# Fitting a minibinder to a bacterial DUF6879 protein

A phenylalanine sits on one helix of our target, a bacterial DUF6879 domain-containing protein, at the heart of an aromatic patch. Beyond it, the site extends across a loop and a helix rich in acidic residues. The starting binder has 63 residues and meets this surface with three helices and a loop.

Target sequence: MNRLQNTSNIINHLQYYSGASRFFSKFGDAWNAVKGQVLKLETRQYYREPGNPSFEALEAGDFYKALQILPEARSEDVDLYQSLSRRNVDFIRCRPIVKPITDYLRWELECYRFNASYGERIYFLERSSIFDELALHDFMVFDRCMAFVHDYDETGEIRGGWMTTEKSDIDTLLMLFSIIKADAVCYLNYPLE

Starting binder: SAVEILASFFFRPPLGGGVFKKRAKELLRSGELSEEDAALVKKMFRIMFGVDWDDVDARDRRR

Co-folded model of the target and the binder:
């Protein structure tokens, strides 16, 4: 594997934006303009969500309270998914899994189940060395028009990231997503043991 | 910052929009945000949900 032909090649010529808020206007524009698909690659096993009461209950060790809170928190997400559905937009997510699965992943499975019930298509695969060999970042691609590459730190917090409308960058990300998805299965069919 | 936390919810995918709505309403009502940050959060609200904060706030206060 050649690490120089990966997400590092893309980000090396892009401006870095410190902080998620620097992306938000462009993200919102892309979300509202998307006509066909949103692709999302998640590459990490853990993400921090400070301010999310369900996540905070999980971090405090109260797994059942974390799950108990989820339905109320999810009730207001339906509008975002219904907006995509009305426009016939597919939202497709791939997530690499490392076994044995953690309580964090068990919590995320319930979150994913709710997302899927609103039409999100979720795929799991075994996390292979390709993720490290290609230095894969988390990213999102909106149609063939806009992409975001996310800079997560080792604690699972987003530090910022990169944005691009360059066709070559987007084509590279689409190719990477396609390669990864070819090894993935619907998350409901993925063996967790 | 509060604005950074709010923006990050849309990039951490299981619980993005609902958690954003609840936390944004709390922060806007508390008066803890600077004028600049409040304006940004209201813009985020409009971008993602297609509604004006003032309309949402008025509706929520009606019982």
């Amino acid at each position: 594997m050649n690490r120089l032909q990966n997400t590092s090649n893309i980000i090396n010529h892009l401006q870095y934006y410190s902080g998620a808020s620097r992306f938000f206007s462009k993200f919102g524009d892309a979300w509202n303009a998307v006509k066909g698909q949103v692709l999302k690659l998640e590459t990490r096993q853990y993400y921090r969500e400070p301010g999310n009461p369900s996540f905070e209950a999980l971090e405090a060790g109260d797994f059942y309270k974390a799950l108990q809170i989820l339905p109320e928190a999810r009730s207001e997400d339906v509008d975002l998914y219904q907006s995509l559905s009305r426009r016939n937009v597919d939202f497709i997510r791939c997530r690499p899994i490392v076994k044995p699965i953690t309580d964090y992943l068990r919590w995320e499975l319930e979150c994913y189940r709710f997302n899927a019930s609103y039409g999100e298509r979720i795929y799991f695969l075994e996390r292979s060395s390709i993720f490290d060999e290609l230095a894969l970042h988390d990213f999102m691609v909106f149609d063939r028009c806009m992409a975001f590459v996310h800079d997560y730190d080792e604690t699972g917090e987003i530090r910022g990231g990169w944005m691009t409308t360059e066709k070559s960058d987007i084509d590279t990300l689409l190719m990477l997503f396609s390669i990864i998805k070819a090894d993935a299965v619907c998350y409901l069919n993925y063996p967790l043991e | 910052s509060a604005v950074e936390i709010l923006a990050s919810f849309f990039f951490r995918p299981p619980l993005g929009g609902g958690v954003f709505k609840k936390r944004a309403k709390e922060l806007l009502r508390s008066g803890e945000l600077s004028e600049e940050d409040a304006a940004l959060v209201k813009k985020m609200f409009r971008i993602m949900f297609g509604v004006d904060w003032d309309d949402v706030d008025a509706r929520d206060r009606r019982r």

That phenylalanine is target Phe24, and its aromatic neighbours are Phe23, Phe27 and Trp31. All structures and binding effects described here are computed predictions that would need testing in the lab. Substitutions always refer to the binder, and each variant is built on and compared with the current lead.

## 1. What does G18A/F49H do?

Result: Predicted binding is improved, and this variant becomes the current lead.

In helix 2, Gly18 makes a backbone hydrogen bond to target Asp77. Alanine instead bonds to the backbone of target Ala73 and rests against Ala73 and Glu76. In helix 3, Phe49 touches target Leu80, whereas histidine hydrogen-bonds to Asp79. Alanine favors helices and histidine suits an acidic neighbour, so either could contribute.

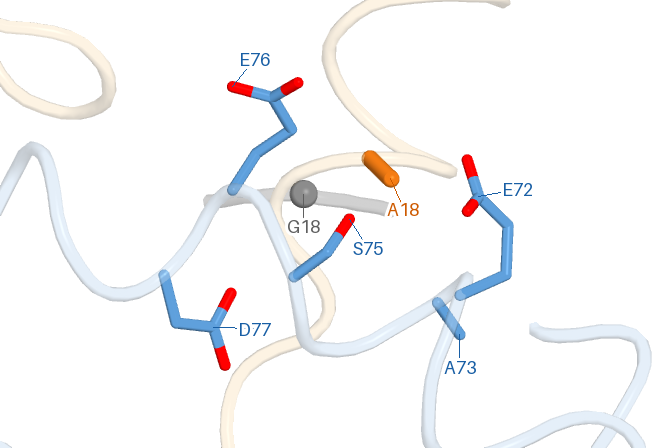
G18A near target Ala73, Glu76 and Asp77, with the old side chain gray, the new one orange and target residues blue. Only one of the repeated predictions is pictured each time, with dashes for its possible hydrogen bonds; some don't hold up in repeat predictions, and the text doesn't count them.

## 2. How does E4L/L40K fare?

Result: It ranks far worse and is dropped.

Glu4 in helix 1 hydrogen-bonds to target Ala20 and Ser21, while Leu40 in helix 3 covers Ser21, Phe24 and Ser25. The variant cannot be placed reliably on the target. Plausibly, leucine cannot replace glutamate's hydrogen bonds, and lysine's charge sits poorly at the aromatic patch.

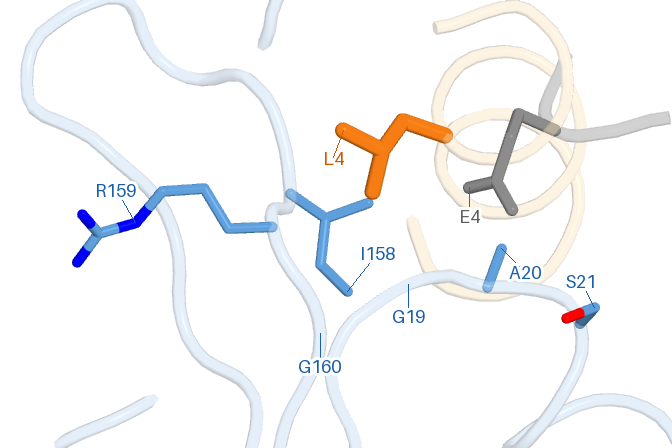
E4L beside target Gly19, Ala20 and Ser21.

## 3. What happens with R12Q/I47V?

Result: The pair outperforms the current lead in silico, and both substitutions carry forward.

In the loop, Arg12 forms a salt bridge with target Glu49. Glutamine stays against Glu49 and hydrogen-bonds to the backbone of Pro50. In helix 3, the smaller Val47 keeps isoleucine's contacts with target Phe24, Gly28 and Trp31, losing Asn32. Binder residues 13 to 15 also gain contacts, suggesting a better-seated loop.

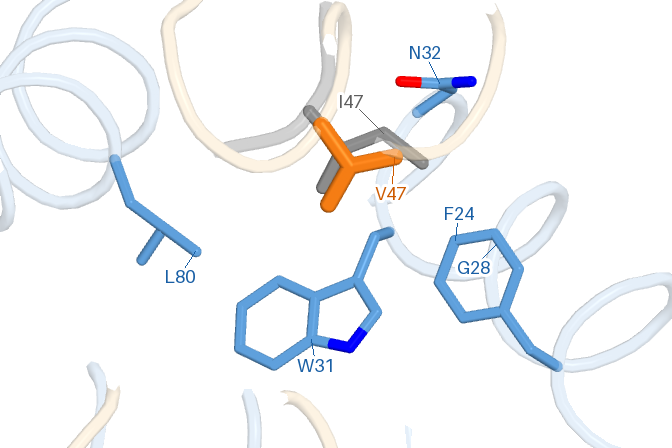
I47V among target Phe24, Gly28, Trp31 and Asn32.

## 4. What about L15V/L40A?

Result: Predicted binding is sharply reduced, so the current lead stands.

Loop residue Leu15 reaches target Leu80, but valine only grazes its surroundings. Ala40 gives up leucine's hold on target Ser21, Phe24 and Ser25. Both replacements remain nonpolar, so lost reach is the likely problem.

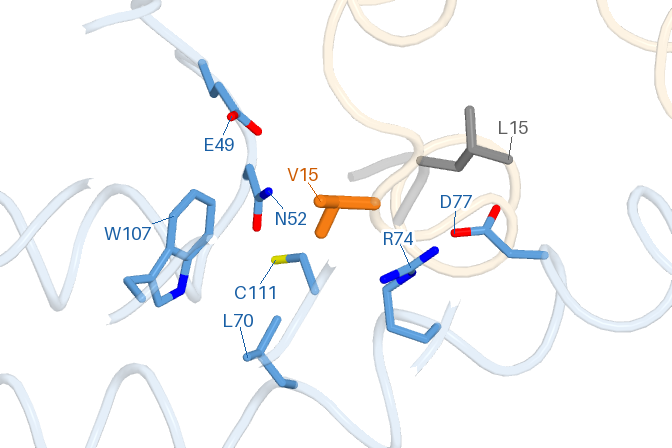
L15V near target Glu49, Asn52, Arg74 and Asp77.

## 5. Where does K43Q/V47Y rank?

Result: Far below the current lead, and neither substitution is kept.

Lys43 in helix 3 forms a salt bridge with target Asp29 and a hydrogen bond to Ser25's backbone. Glutamine retains only the contact with Phe24. Tyr47 trades target Gly28 for Phe27 and Leu80, while binder Phe10 loses Phe27. The missing charge, crowding by the new ring, or both may be responsible.

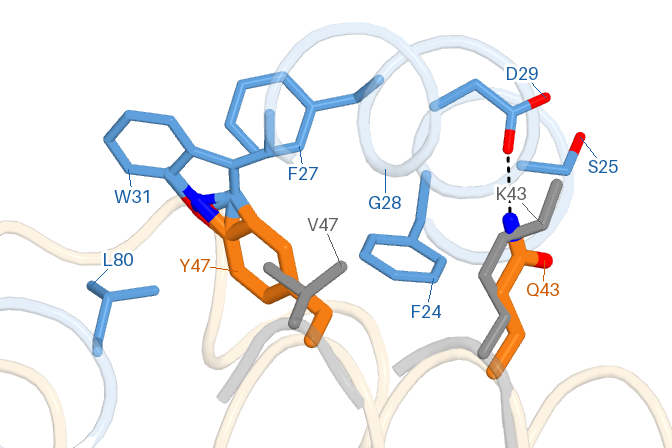
V47Y and K43Q with target Phe24, Phe27, Asp29 and Trp31.

## 6. What follows from F10Q/Q12M?

Result: The combination is predicted to be very harmful and is set aside.

Phe10 in helix 1 lies against target Phe24 and Phe27, and Gln12 bonds to Pro50's backbone. No dependable complex emerges for the variant. Chemically, it puts a polar group on aromatic rings and removes a hydrogen-bonding amide from the loop.

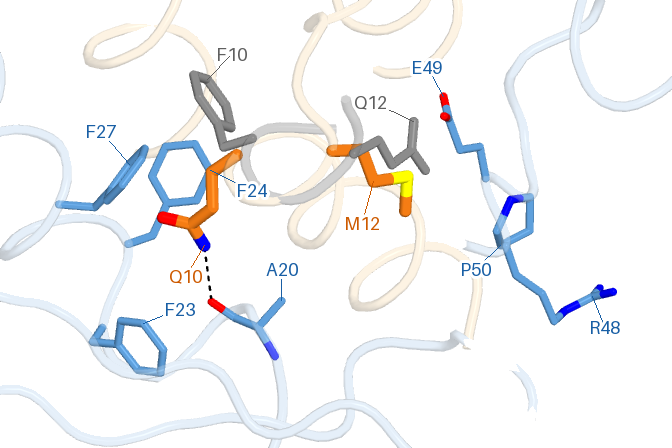
F10Q and Q12M with target Phe24, Phe27, Glu49 and Pro50.

## 7. How does P14S/G16N compare?

Result: It ranks better and takes over as the current lead.

Pro14 touches target Glu49, Arg74 and Cys111, while serine concentrates on Arg74 and hydrogen-bonds to it. Asn16 keeps glycine's backbone bond to target Asp77. Nearby, binder Pro13 gains a backbone bond to target Asn115, and Leu15 meets Asp77. The benefit may come from the whole loop settling differently.

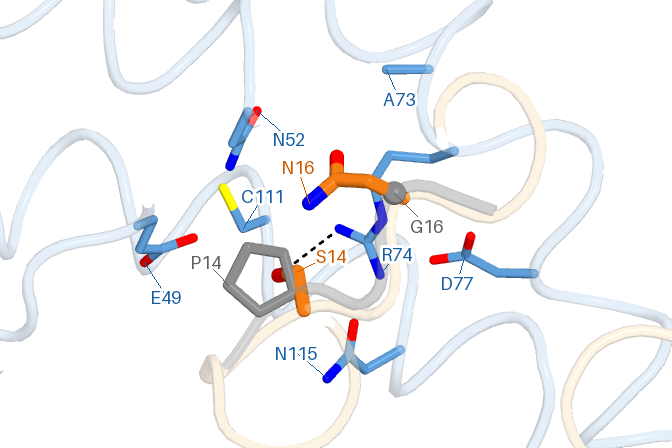
P14S and G16N near target Arg74, Asp77 and Asn115.

## 8. What is the effect of N16I/K21Y?

Result: This variant underperforms in silico and is not adopted.

Ile16 touches target Asn52 but loses the backbone bond to Asp77. In helix 2, Lys21 forms a salt bridge with target Glu76, whereas tyrosine finds no lasting partner. Binder Ser14 also loses its bond to target Arg74. Removing a positive charge beside an acidic helix is one plausible cost.

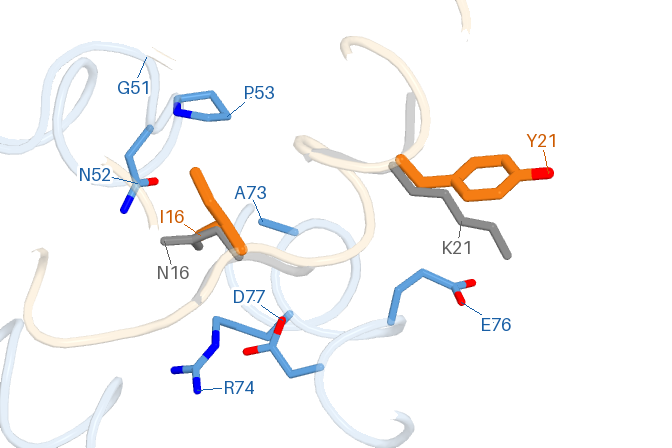
N16I and K21Y with target Asn52, Glu76 and Asp77.

## 9. What does I5L/S14G change?

Result: Predicted binding is essentially unchanged, and the current lead stays.

In helix 1, Ile5 only brushes target Pro50 and Gly51. Leucine settles against them, although binder Phe9 loses Gly51. Gly14 gives up serine's hydrogen bond to target Arg74. Either that bond matters little or the new packing offsets its loss.

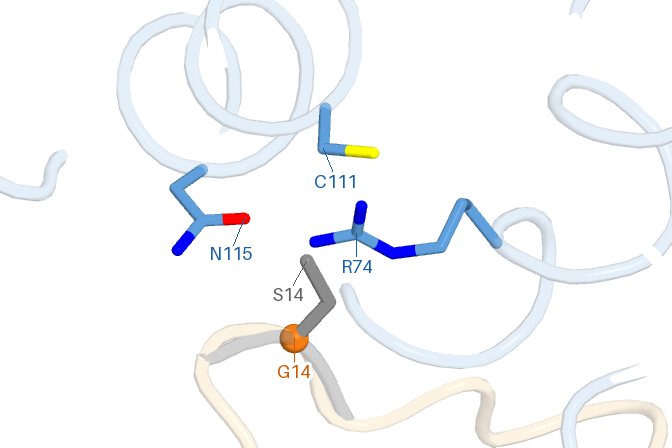
S14G beside target Arg74, Cys111 and Asn115.

## 10. How does P13L/R23W perform?

Result: It is far inferior by the score and is discarded.

Pro13 nestles against target Tyr47 and Glu49, with backbone bonds to Arg93 and Asn115. Arg23 in helix 2 bonds to the backbone of target Gly51. The variant's placement is too uncertain to read contacts from. Leucine may loosen a loop shaped by proline, and bulky tryptophan may not fit where arginine does.

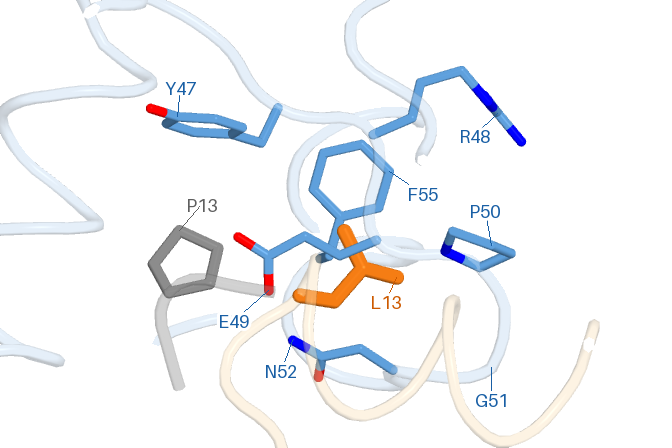
P13L, laid onto the earlier design's pose, near target Tyr47 and Glu49.

## 11. What comes of N16P/H49F?

Result: The pair is predicted to be harmless but brings no clear gain, so it is not kept.

Proline has no backbone NH, and position 16 exchanges its bond to target Asp77 for contact with Asn52. Phe49 replaces histidine's bond to target Asp79 with packing against Glu76. New loop contacts may compensate. Since isoleucine makes the same exchange at position 16, this hints that K21Y contributes to the decline in variant 8.

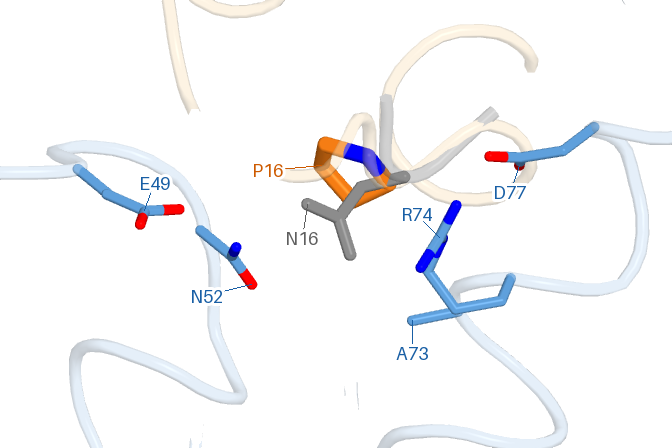
N16P near target Asn52, Arg74 and Asp77.

## 12. Where does F10M/Q12S land?

Result: It ranks much worse, leaving the current lead in place.

Met10 keeps target Phe24 but loses Phe27. Ser12 hydrogen-bonds to target Glu49 rather than Pro50, and binder Ser14 leaves target Arg74. A flexible methionine may cover the aromatic patch less well than a ring, though the loop changes could also matter.

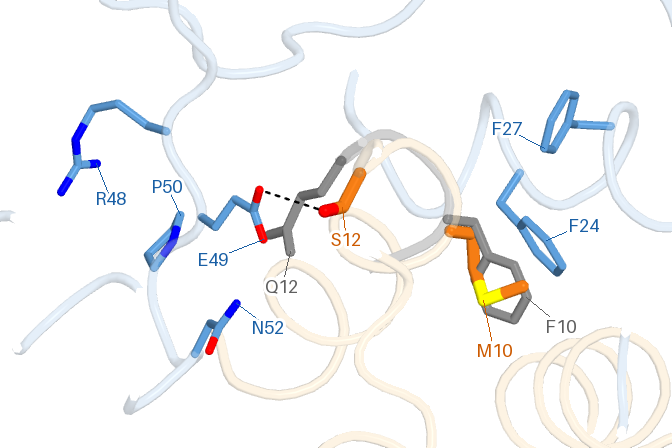
Q12S and F10M with target Phe24, Phe27, Glu49 and Pro50.

## 13. What does V19L/H49Y bring?

Result: Predicted binding is greatly reduced, and the variant is dropped.

Val19 in helix 2 spans target Pro53 and Ala73, while leucine shifts to Asn52 and Pro53. Tyr49 still touches target Asp79 but lacks histidine's hydrogen bond. Phenylalanine lacks it too in variant 11, with no net penalty, so a poor fit of the larger side chains seems the likelier cause.

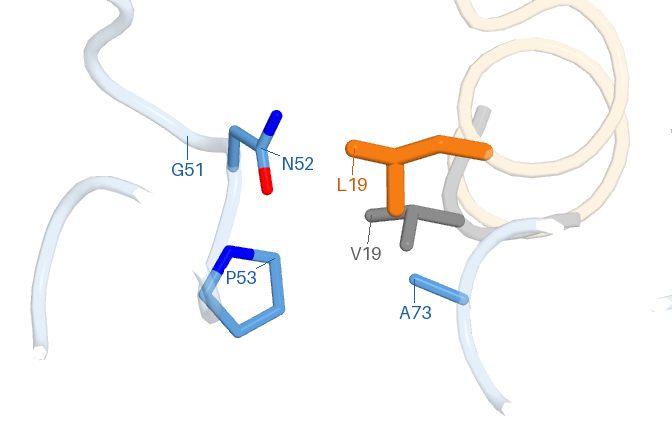
V19L among target Asn52, Pro53 and Ala73.

## 14. How does E4I/L15E turn out?

Result: It underperforms badly in silico and is rejected.

No trustworthy bound arrangement is found. Like leucine earlier, isoleucine cannot make Glu4's side-chain hydrogen bonds to target Ala20 and Ser21. Leu15 lies against target Asp77 and Leu80, where glutamate would probably meet charge repulsion.

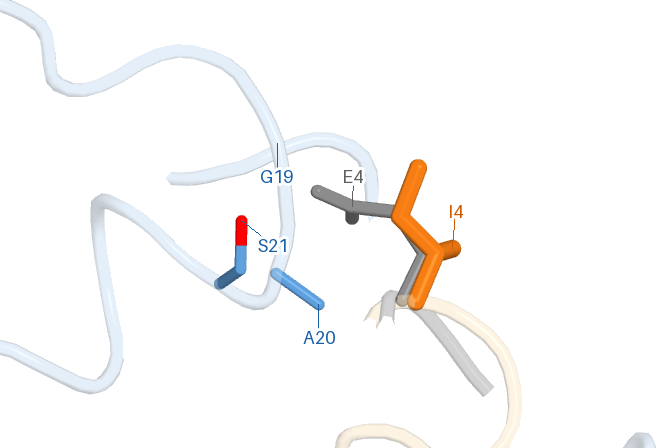
E4I, laid onto the earlier design's pose, beside target Gly19, Ala20 and Ser21.

## 15. What happens with F10V/G17K?

Result: The variant ranks far worse and is not carried forward.

Val10 still touches target Phe24 and Phe27, so its contact partners alone do not explain the drop. Near the start of helix 2, Lys17 keeps glycine's backbone bond to target Asp77 and adds packing against Glu76 and Asp77. However, binder residues 17 and 18 both lose their backbone bonds to target Ala73. A side chain here may hold the helices apart.

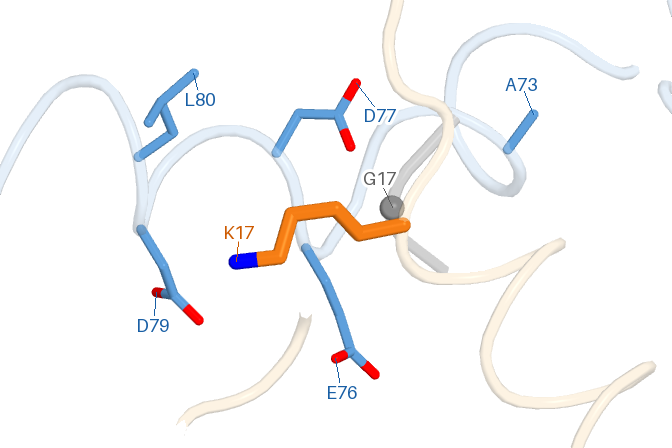
G17K against target Ala73, Glu76 and Asp77.

## What does this target want from a binder?

The best design is variant 7, which carries R12Q/P14S/G16N/G18A/I47V/F49H. It ranks far better than the start, and its interface is predicted with confidence.

Final binder: SAVEILASFFFQPSLNGAVFKKRAKELLRSGELSEEDAALVKKMFRVMHGVDWDDVDARDRRR

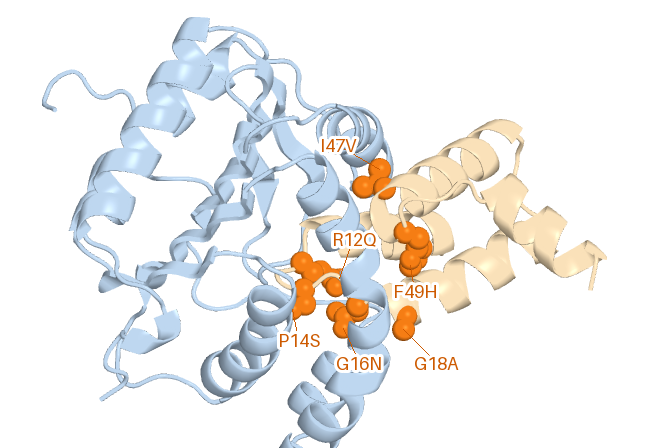
The final complex, with the target pale blue, the binder pale orange and side chains that differ from the start as orange spheres.

Because substitutions come in pairs, each position's role is an inference. At the target's aromatic patch, the predictions favor close-fitting nonpolar side chains: binder Phe10, Leu40 and a compact Val47. Binder Phe11 and Met44 also pack there but are never varied. Around the patch, the predictions favor polar partners, with Glu4 bonding to target Ala20 and Ser21, and Lys43 pairing with target Asp29.

In the binder's loop, the preferred residues are a neutral, hydrogen-bonding Gln12, a rigid Pro13 and a Leu15 long enough to reach target Leu80. Along the target's acidic helix, small Gly17 and Ala18 allow backbone bonds to Ala73, supported by a compact Val19 and by Lys21 opposite target Glu76. Binder positions 5, 14, 16 and 49 appear to allow some variation.

The predictions argue against nonpolar residues at binder position 4, replacing the ring at 10 or the proline at 13, shortening or charging the leucines at 15 and 40, and adding bulk at 17, 19 or 47.